# Tuning a minibinder against an SprT-like domain

Target, an SprT-like domain-containing protein: MIYTINDVDASLVEKKKYLEKVFEISLDEIFVNVLSKDEFSKLNKSAWVIGFSFPKENMVFIIEQEHSGRSYEEWLKVIVHEMVHLYYYKKFRTAQPRWFFEGLACYLANQKKKDSKIELKDLIRFFSEDNADTEVYTKGYTVIKKMLE

Starting binder, 79 residues: DDRDRDDRDRDRDRDRKFDDAFEAIFELLLEIKDKGSREDFDKVEDKIGKFLGDFDDETLRFMIRILKFLLRLYEIKRQ

The two are predicted to dock like this:
């Protein structure tokens, strides 16, 4: 079922305004396609993935909250995370570097991660050689938090 | 002059130098966060660009765009 972000939750409209300030970019109306469990399972996503972005259509895909294993509030943060990817892609035309891409999305969506022990060598390796490491979320979040706070 | 030695290294080991250069930029960003204004950041951008000339211009400009973005976000959060 396809909704506007306002139809999903009015707080997403405020997040959109904030992201447009941060990225200095305006996007048209953002849509959220909420998928049933069966629809989402056909997409062959990793087990921890409950949503993703589709920049071509200004759209966020997400599984129904009831089947996400997340509280409603955490489910909304995933939508914001995917909204960040829409702005990021519009601004940078890439999903690279992965630590910045995912860490920034976690940070701006207020998806707190545990502090990670980070060496600069680890970050460079992740951006230069490996795109599929779940550690980029925690390490990217931690680095951005330390830079901004 | 250390710049001449760096040029030879860049020519031979571009992929490994990319990893090292990104690390150096990251450390520099952390130092600027504590000390710098936007003007200081722009001066450092010039210096980094001149020092890291063995990366292609597209790659270097993209890394600099990321650093400028983070500085702007830092400034926004302090308002």
């Amino acid at each position: 079922m396809i909704y506007t972000i306002n139809d999903v939750d009015a707080s997403l409209v405020e997040k959109k305004k904030y992201l447009e300030k941060v990225f200095e970019i305006s996007l048209d109306e953002i849509f959220v396609n909420v998928l049933s469990k069966d629809e989402f399972s056909k997409l062959n996503k990793s087990a921890w993935v409950i949503g993703f972005s589709f920049p071509k259509e200004n759209m966020v895909f997400i599984i129904e909250q009831e089947h996400s294993g997340r509280s409603y509030e955490e489910w909304l943060k995933v939508i914001v995370h995917e909204m960040v990817h829409l702005y990021y892609y519009k601004k940078f035309r890439t999903a690279q570097p992965r630590w910045f891409f995912e860490g920034l999305a976690c940070y701006l969506a207020n998806q707190k991660k545990k502090d990670s022990k980070i060496e600069l060598k680890d970050l460079i390796r992740f951006f230069s050689e490996d795109n599929a490491d779940t550690e980029v979320y925690t390490k990217g979040y931690t680095v951005i938090k330390k830079m901004l706070e | 002059d250390d710049r001449d030695r760096d040029d030879r290294d860049r020519d031979r080991d571009r992929d490994r130098k990319f990893d090292d250069a990104f690390e150096a930029i990251f450390e520099l960003l952390l130092e600027i966060k504590d000390k710098g204004s936007r003007e200081d950041f722009d001066k450092v951008e010039d210096k980094i660009g001149k020092f890291l000339g063995d990366f292609d211009d597209e790659t270097l400009r993209f890394m600099i765009r990321i650093l400028k973005f983070l500085l702007r976000l830092y400034e926004i959060k302090r308002q």

The site is a mostly helical, hydrophobic surface that includes the target's Val22, Phe23, Phe92, Phe100, Leu104, Met147 and Leu148, with polar residues around it. The binder starts out meeting it with helices 1 and 3. All structures and binding changes here are computed, and none is confirmed by measurement.

## The middle of helix 3

The first candidate combines Ile66Arg and Ile76Ala. Ile66 rests on the target's Pro97 and Phe100, and Ile76 on its Lys21 and Val22. In the model, the pair appears to impair binding, and no reliable pose emerges. Burying a charge or shrinking a hydrophobic contact could each be responsible.

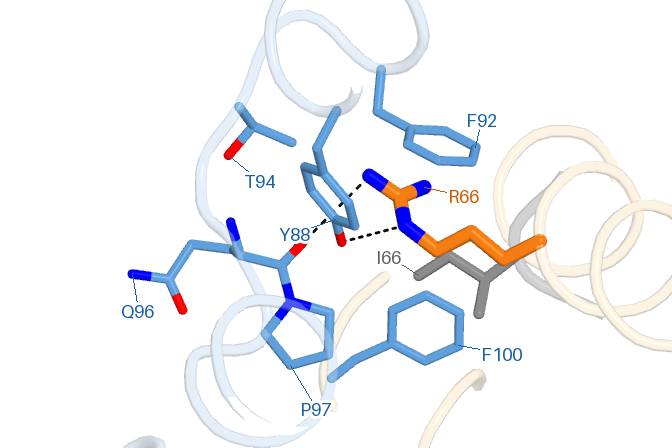
Ile66Arg near the target's Pro97 and Phe100, with the old side chain gray, the new one orange and target residues blue. These views use one predicted model apiece and draw its polar contacts as dashes; the discussion ignores those that don't recur across predictions.

Phe69Trp changes a ring surrounded by the target's Val22, Phe23, Lys91, Phe92, Phe100 and Leu104. With it in place, the target is predicted to be engaged less well than by the best design so far, still the starting one. The pose is uncertain, but the larger indole probably overfills the pocket.

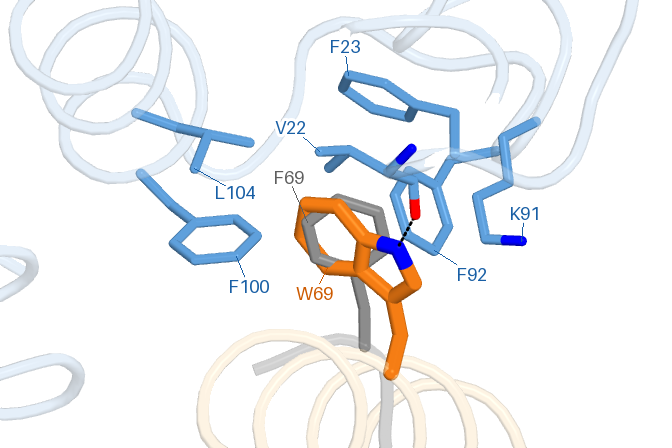
Phe69Trp among the target's Val22, Phe23, Phe92 and Phe100.

Next come Phe69Ala, in that same pocket, and Ile76Val, beside the target's Lys21 and Val22. Incorporating both is expected to reduce affinity sharply, and the model cannot place the binder confidently. An emptied pocket is the likely cause, though the shorter valine may contribute.

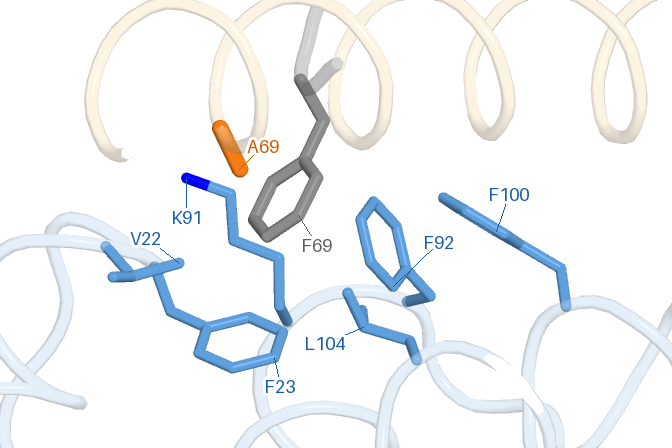
Phe69Ala among the target's Val22, Phe23, Phe92 and Leu104.

## Helix 1 and the flanks of helix 3

Asp19Thr and Glu23Val replace two acidic residues with no steady target contact. The predicted consequence is roughly preserved binding, and neither swap is kept. The pose shifts, Thr19 reaches the target's Leu120, and binder Phe22 meets the target's Met147, while Val23 finds no steady partner. These additions apparently bring little net gain.

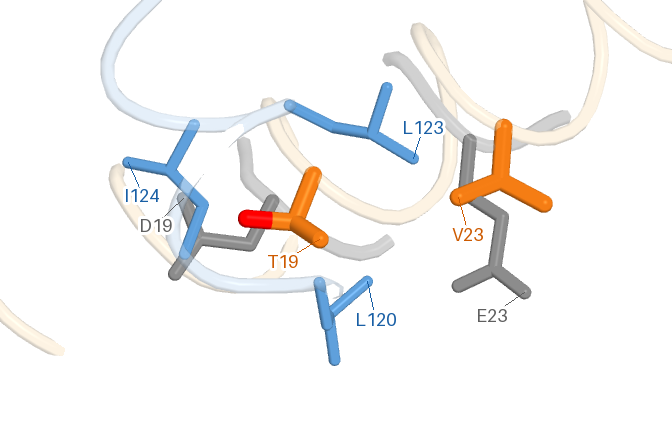
Asp19Thr and Glu23Val near the target's Leu120, Leu123 and Ile124, with the old binder laid onto the new pose.

Phe62His arrives with Leu70Glu. Phe62 lies against the target's Thr94, Gln96 and Pro97, and Leu70 against its Phe100 and Met147. Compared with the best design so far, this is predicted to be a poorer binder. There is no trustworthy pose. A carboxylate between nonpolar side chains looks costly, but the histidine's share is unknown.

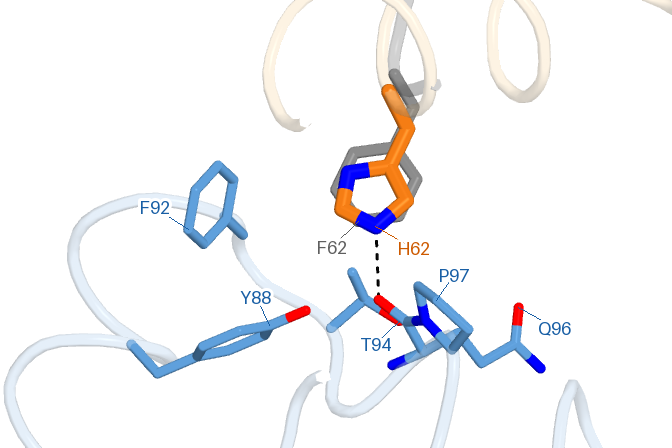
Phe62His beside the target's Thr94, Gln96 and Pro97.

Leu30Met alters a residue that makes no lasting target contact. As modeled, it appears to leave binding about the same, so leucine stays. Met30 only grazes the target's Met147, probably too lightly to matter.

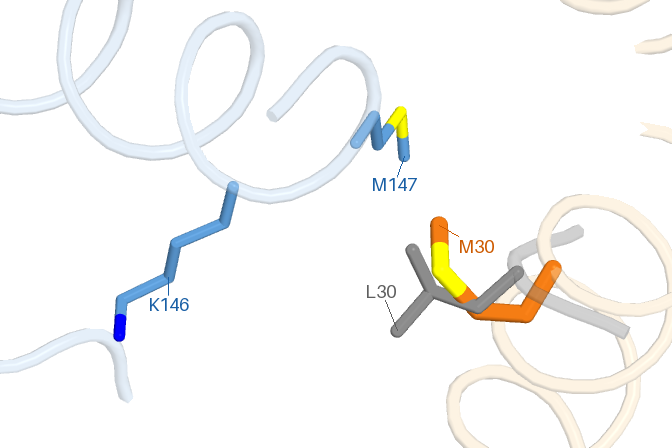
Leu30Met near the target's Lys146 and Met147, with the old binder laid onto the new pose.

Arg72Gln replaces a residue that hydrogen-bonds to the backbone of the target's Lys21 and forms a salt bridge with its Glu24. With glutamine there, predicted engagement is worse than for the best design so far. No dependable pose results. Glutamine may fit this polar edge poorly, though the result does not establish that a charge is required.

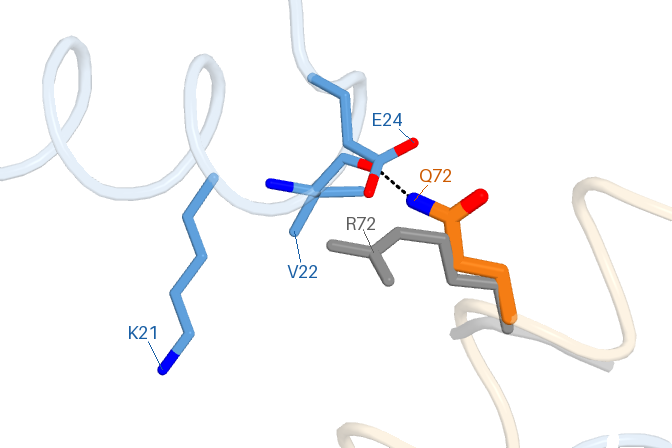
Arg72Gln beside the target's Lys21, Val22 and Glu24.

## Along the face of helix 3

Phe62Leu and Phe69Tyr change the ring against the target's Thr94, Gln96 and Pro97 and the ring in the pocket by its Phe23 and Phe92. Together they are expected to cut affinity steeply, and the pose is unresolved. Tyrosine may bury a hydroxyl without a partner, while leucine gives up a flat face against proline. The two effects cannot be separated.

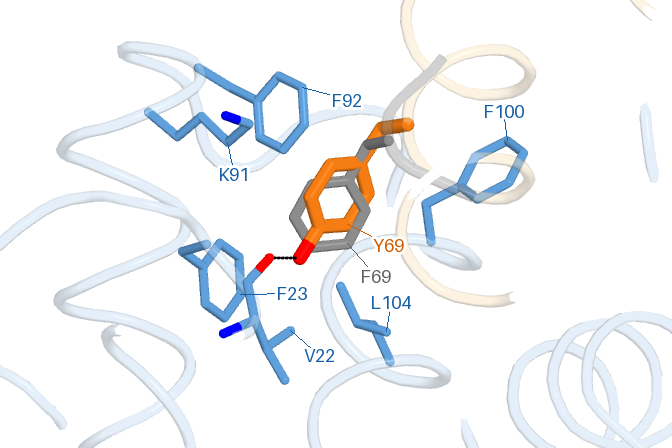
Phe69Tyr among the target's Phe23, Phe92, Phe100 and Leu104.

Leu73Phe enlarges a side chain nestled among the target's Val22, Leu108 and Leu148. The computed consequence is weakened binding, with no convincing placement of the binder. A rigid ring is probably too bulky for this aliphatic patch.

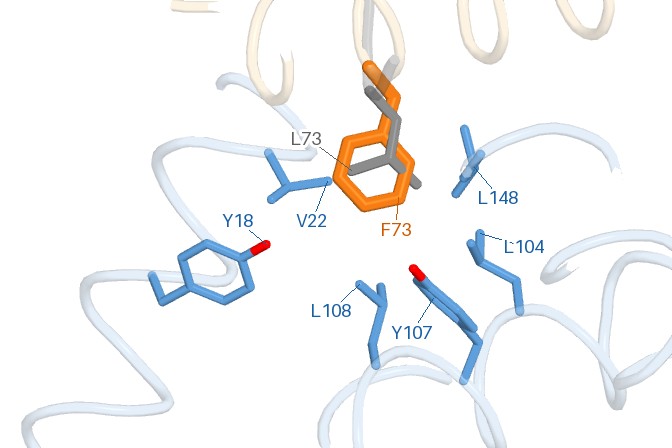
Leu73Phe among the target's Val22, Leu108 and Leu148.

Lys77Gln changes a residue that hydrogen-bonds to the target's Tyr107 and leans on Tyr107 and Leu148. It is predicted to make a better binder, and this becomes the best design so far. Gln77 keeps both interactions with Tyr107 but leaves Leu148. As the pose shifts, binder Arg78 bonds to the backbone of the target's Leu148, and binder Leu29 loses the target's Met147. A neutral amide plausibly keeps the hydrogen bond at a lower desolvation cost.

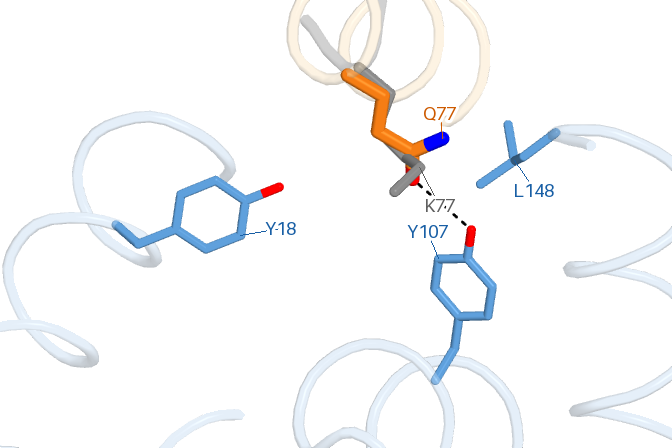
Lys77Gln beside the target's Tyr107 and Leu148.

On that background, Asp4Gly alters a loop residue with no steady target contact, and Tyr74Phe a ring touching the target's Leu148. The modeled pair appears to impair binding. Phe74 still touches Leu148 and Gly4 stays clear, but the pose moves and binder Ile66 loses a contact with the target's Phe127. These contacts do not reveal which swap matters.

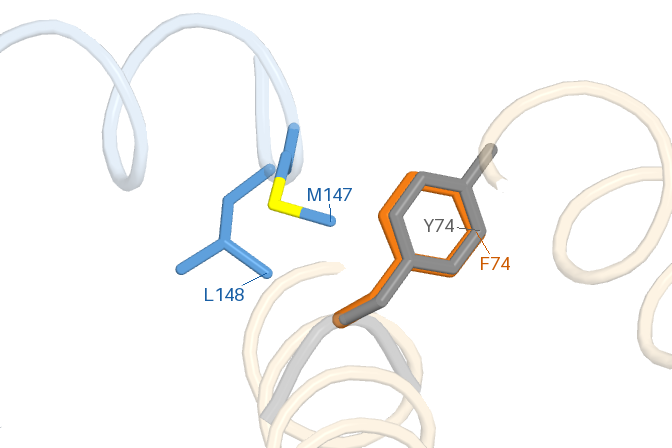
Tyr74Phe near the target's Met147 and Leu148.

Arg72Asn and Leu73Trp change neighbors, one bonded to the target's Lys21 and Glu24, the other against its Val22, Leu108 and Leu148. With both in place, predicted engagement is far worse than for the best design so far, and the pose is uncertain. Crowding by tryptophan would fit the Leu73Phe result, although this pair does not isolate it.

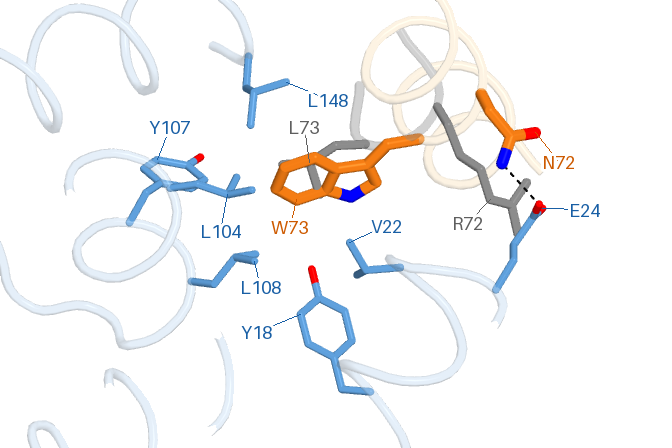
Arg72Asn and Leu73Trp near the target's Val22, Glu24, Leu108 and Leu148.

Ile66Leu comes with Ile76Glu. Ile66 now contacts the target's Pro97, Phe100 and Phe127, and Ile76 its Lys21 and Val22. Incorporating the pair is expected to reduce affinity greatly, leaving no reliable pose. Glutamate may sit badly against Val22, or leucine's different branching may spoil the fit.

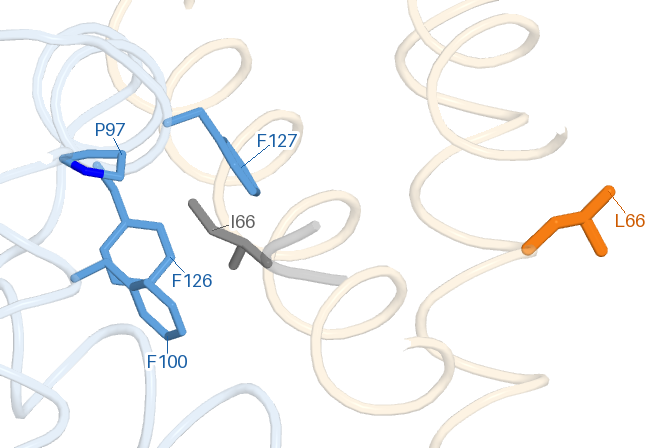
Ile66Leu near the target's Pro97, Phe100 and Phe127, with the variant laid onto the earlier design's pose.

## Helix 1 and the Glu24 edge

Phe22Trp enlarges a binder ring that now rests on the target's Met147. The predicted consequence is essentially preserved binding, and phenylalanine stays. Trp22 touches the same methionine, so the extra surface seems to go unused.

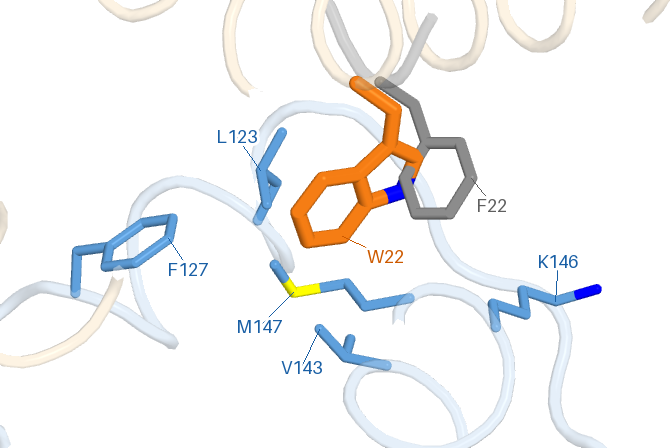
Phe22Trp near the target's Val143, Lys146 and Met147.

The next candidate pairs Leu29Met with Arg72Asn. Leu29 currently has no steady contact, while Arg72 holds the target's Lys21 backbone and its Glu24 salt bridge. The result is predicted to be a better binder and becomes the best design so far. In a different pose, Met29 reaches the target's Met147. Asn72 gives up the salt bridge but still touches Glu24, and bonds to the backbones of the target's Lys21 and Val22. The short amide may suit that backbone better than glutamine does, though neither swap can take sole credit. This also points toward tryptophan as the trouble in Arg72Asn with Leu73Trp.

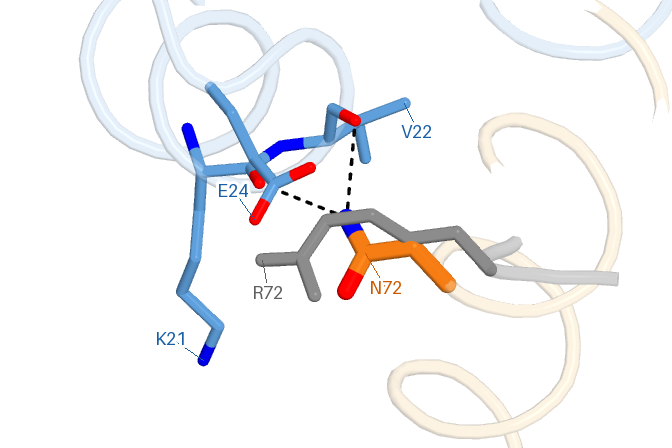
Arg72Asn beside the target's Lys21, Val22 and Glu24.

Asp19Thr now returns with Leu30Gln. In this pose, Asp19 hydrogen-bonds to the target's Trp99 and touches its Phe127, while Leu30 just brushes its Lys146. In the model, the pair appears to enhance binding, and both swaps are carried forward. Thr19 keeps Asp19's interactions and also nestles against the target's Trp99 and Ser128, while Gln30 makes no steady contact. Binder Asp15, Asp20 and Phe22 gain contacts with the target's Gln96, Ser128 and Ile124, respectively, and binder Lys33 loses its bond to the target's Lys146 backbone.

Threonine offers both a hydroxyl and a methyl, which plausibly suits these aromatic surroundings. Its earlier neutral showing came with another pose and another partner swap, so context probably matters.

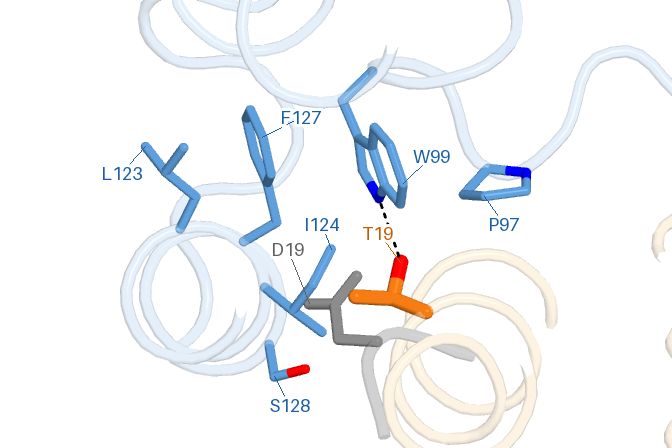
Asp19Thr beside the target's Trp99, Phe127 and Ser128.

Ile66Val and Asn72His change a residue now against the target's Phe92 and Phe100, and one bonded to its Lys21 and Val22 backbone. With both in place, the target is predicted to be engaged far less well than by the best design so far. His72 keeps those bonds, but the pose shifts. Val66 trades the target's Phe92 for Phe126 and Phe127. Helix 1 gains contacts around the target's Leu120, Leu123 and Ile124, while binder Arg14 and Asp15 lose their hold around its Gln96 and Pro97. Either swap could be unseating the binder.

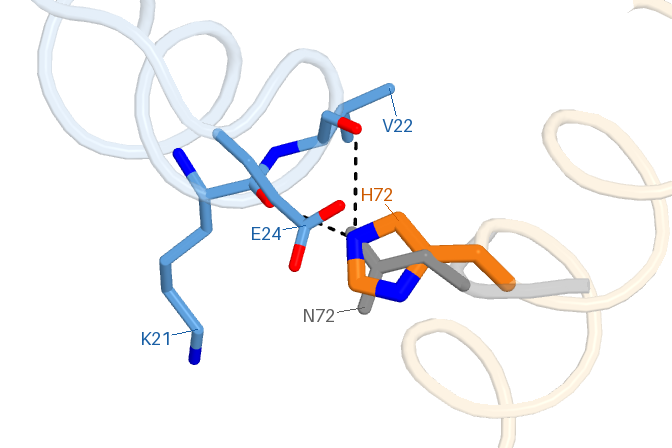
Asn72His beside the target's Lys21, Val22 and Glu24.

## What this target wants

The best design overall carries Asp19Thr, Leu29Met, Leu30Gln, Arg72Asn and Lys77Gln. It is predicted to bind far better than the start, with a confidently modeled interface.

Final sequence: DDRDRDDRDRDRDRDRKFTDAFEAIFELMQEIKDKGSREDFDKVEDKIGKFLGDFDDETLRFMIRILKFLLNLYEIQRQ

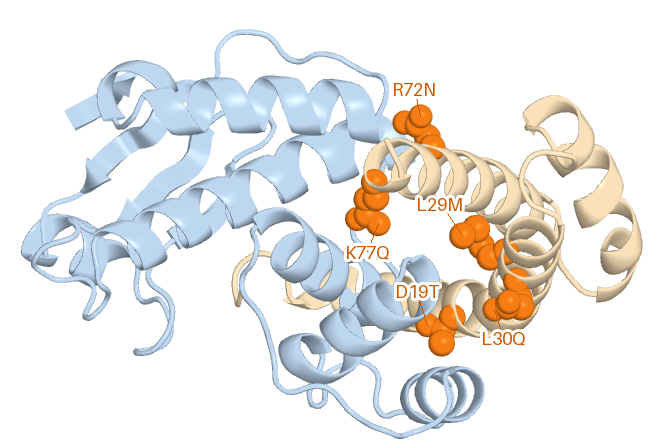
The final complex, with the target pale blue, the binder pale orange and side chains that differ from the start as orange spheres.

The predictions favor a closely fitted hydrophobic core on binder helix 3: Phe69 in the pocket by the target's Phe23 and Phe92, and Leu73 against its Val22, Leu108 and Leu148. Binder Phe62, Ile66, Leu70, Tyr74 and Ile76 also look worth keeping, though they were only changed in pairs.

On binder helix 1, Phe22 and Phe26 cover the hydrophobic surface from the target's Trp99 to its Met147, and Asp15, Arg16 and Asp20 add polar links. Met29 has no steady contact in the final model, so its role is uncertain.

At the edges, the models favor neutral hydrogen-bonding side chains: binder Thr19 at the target's Trp99, Asn72 at its Lys21 and Val22 backbone, and Gln77 at its Tyr107. Only Gln77 was tested alone. The predictions argue against larger rings at binder positions 69 and 73, against glutamine at 72 and, less directly, against shrinking core residues or putting charges in their place.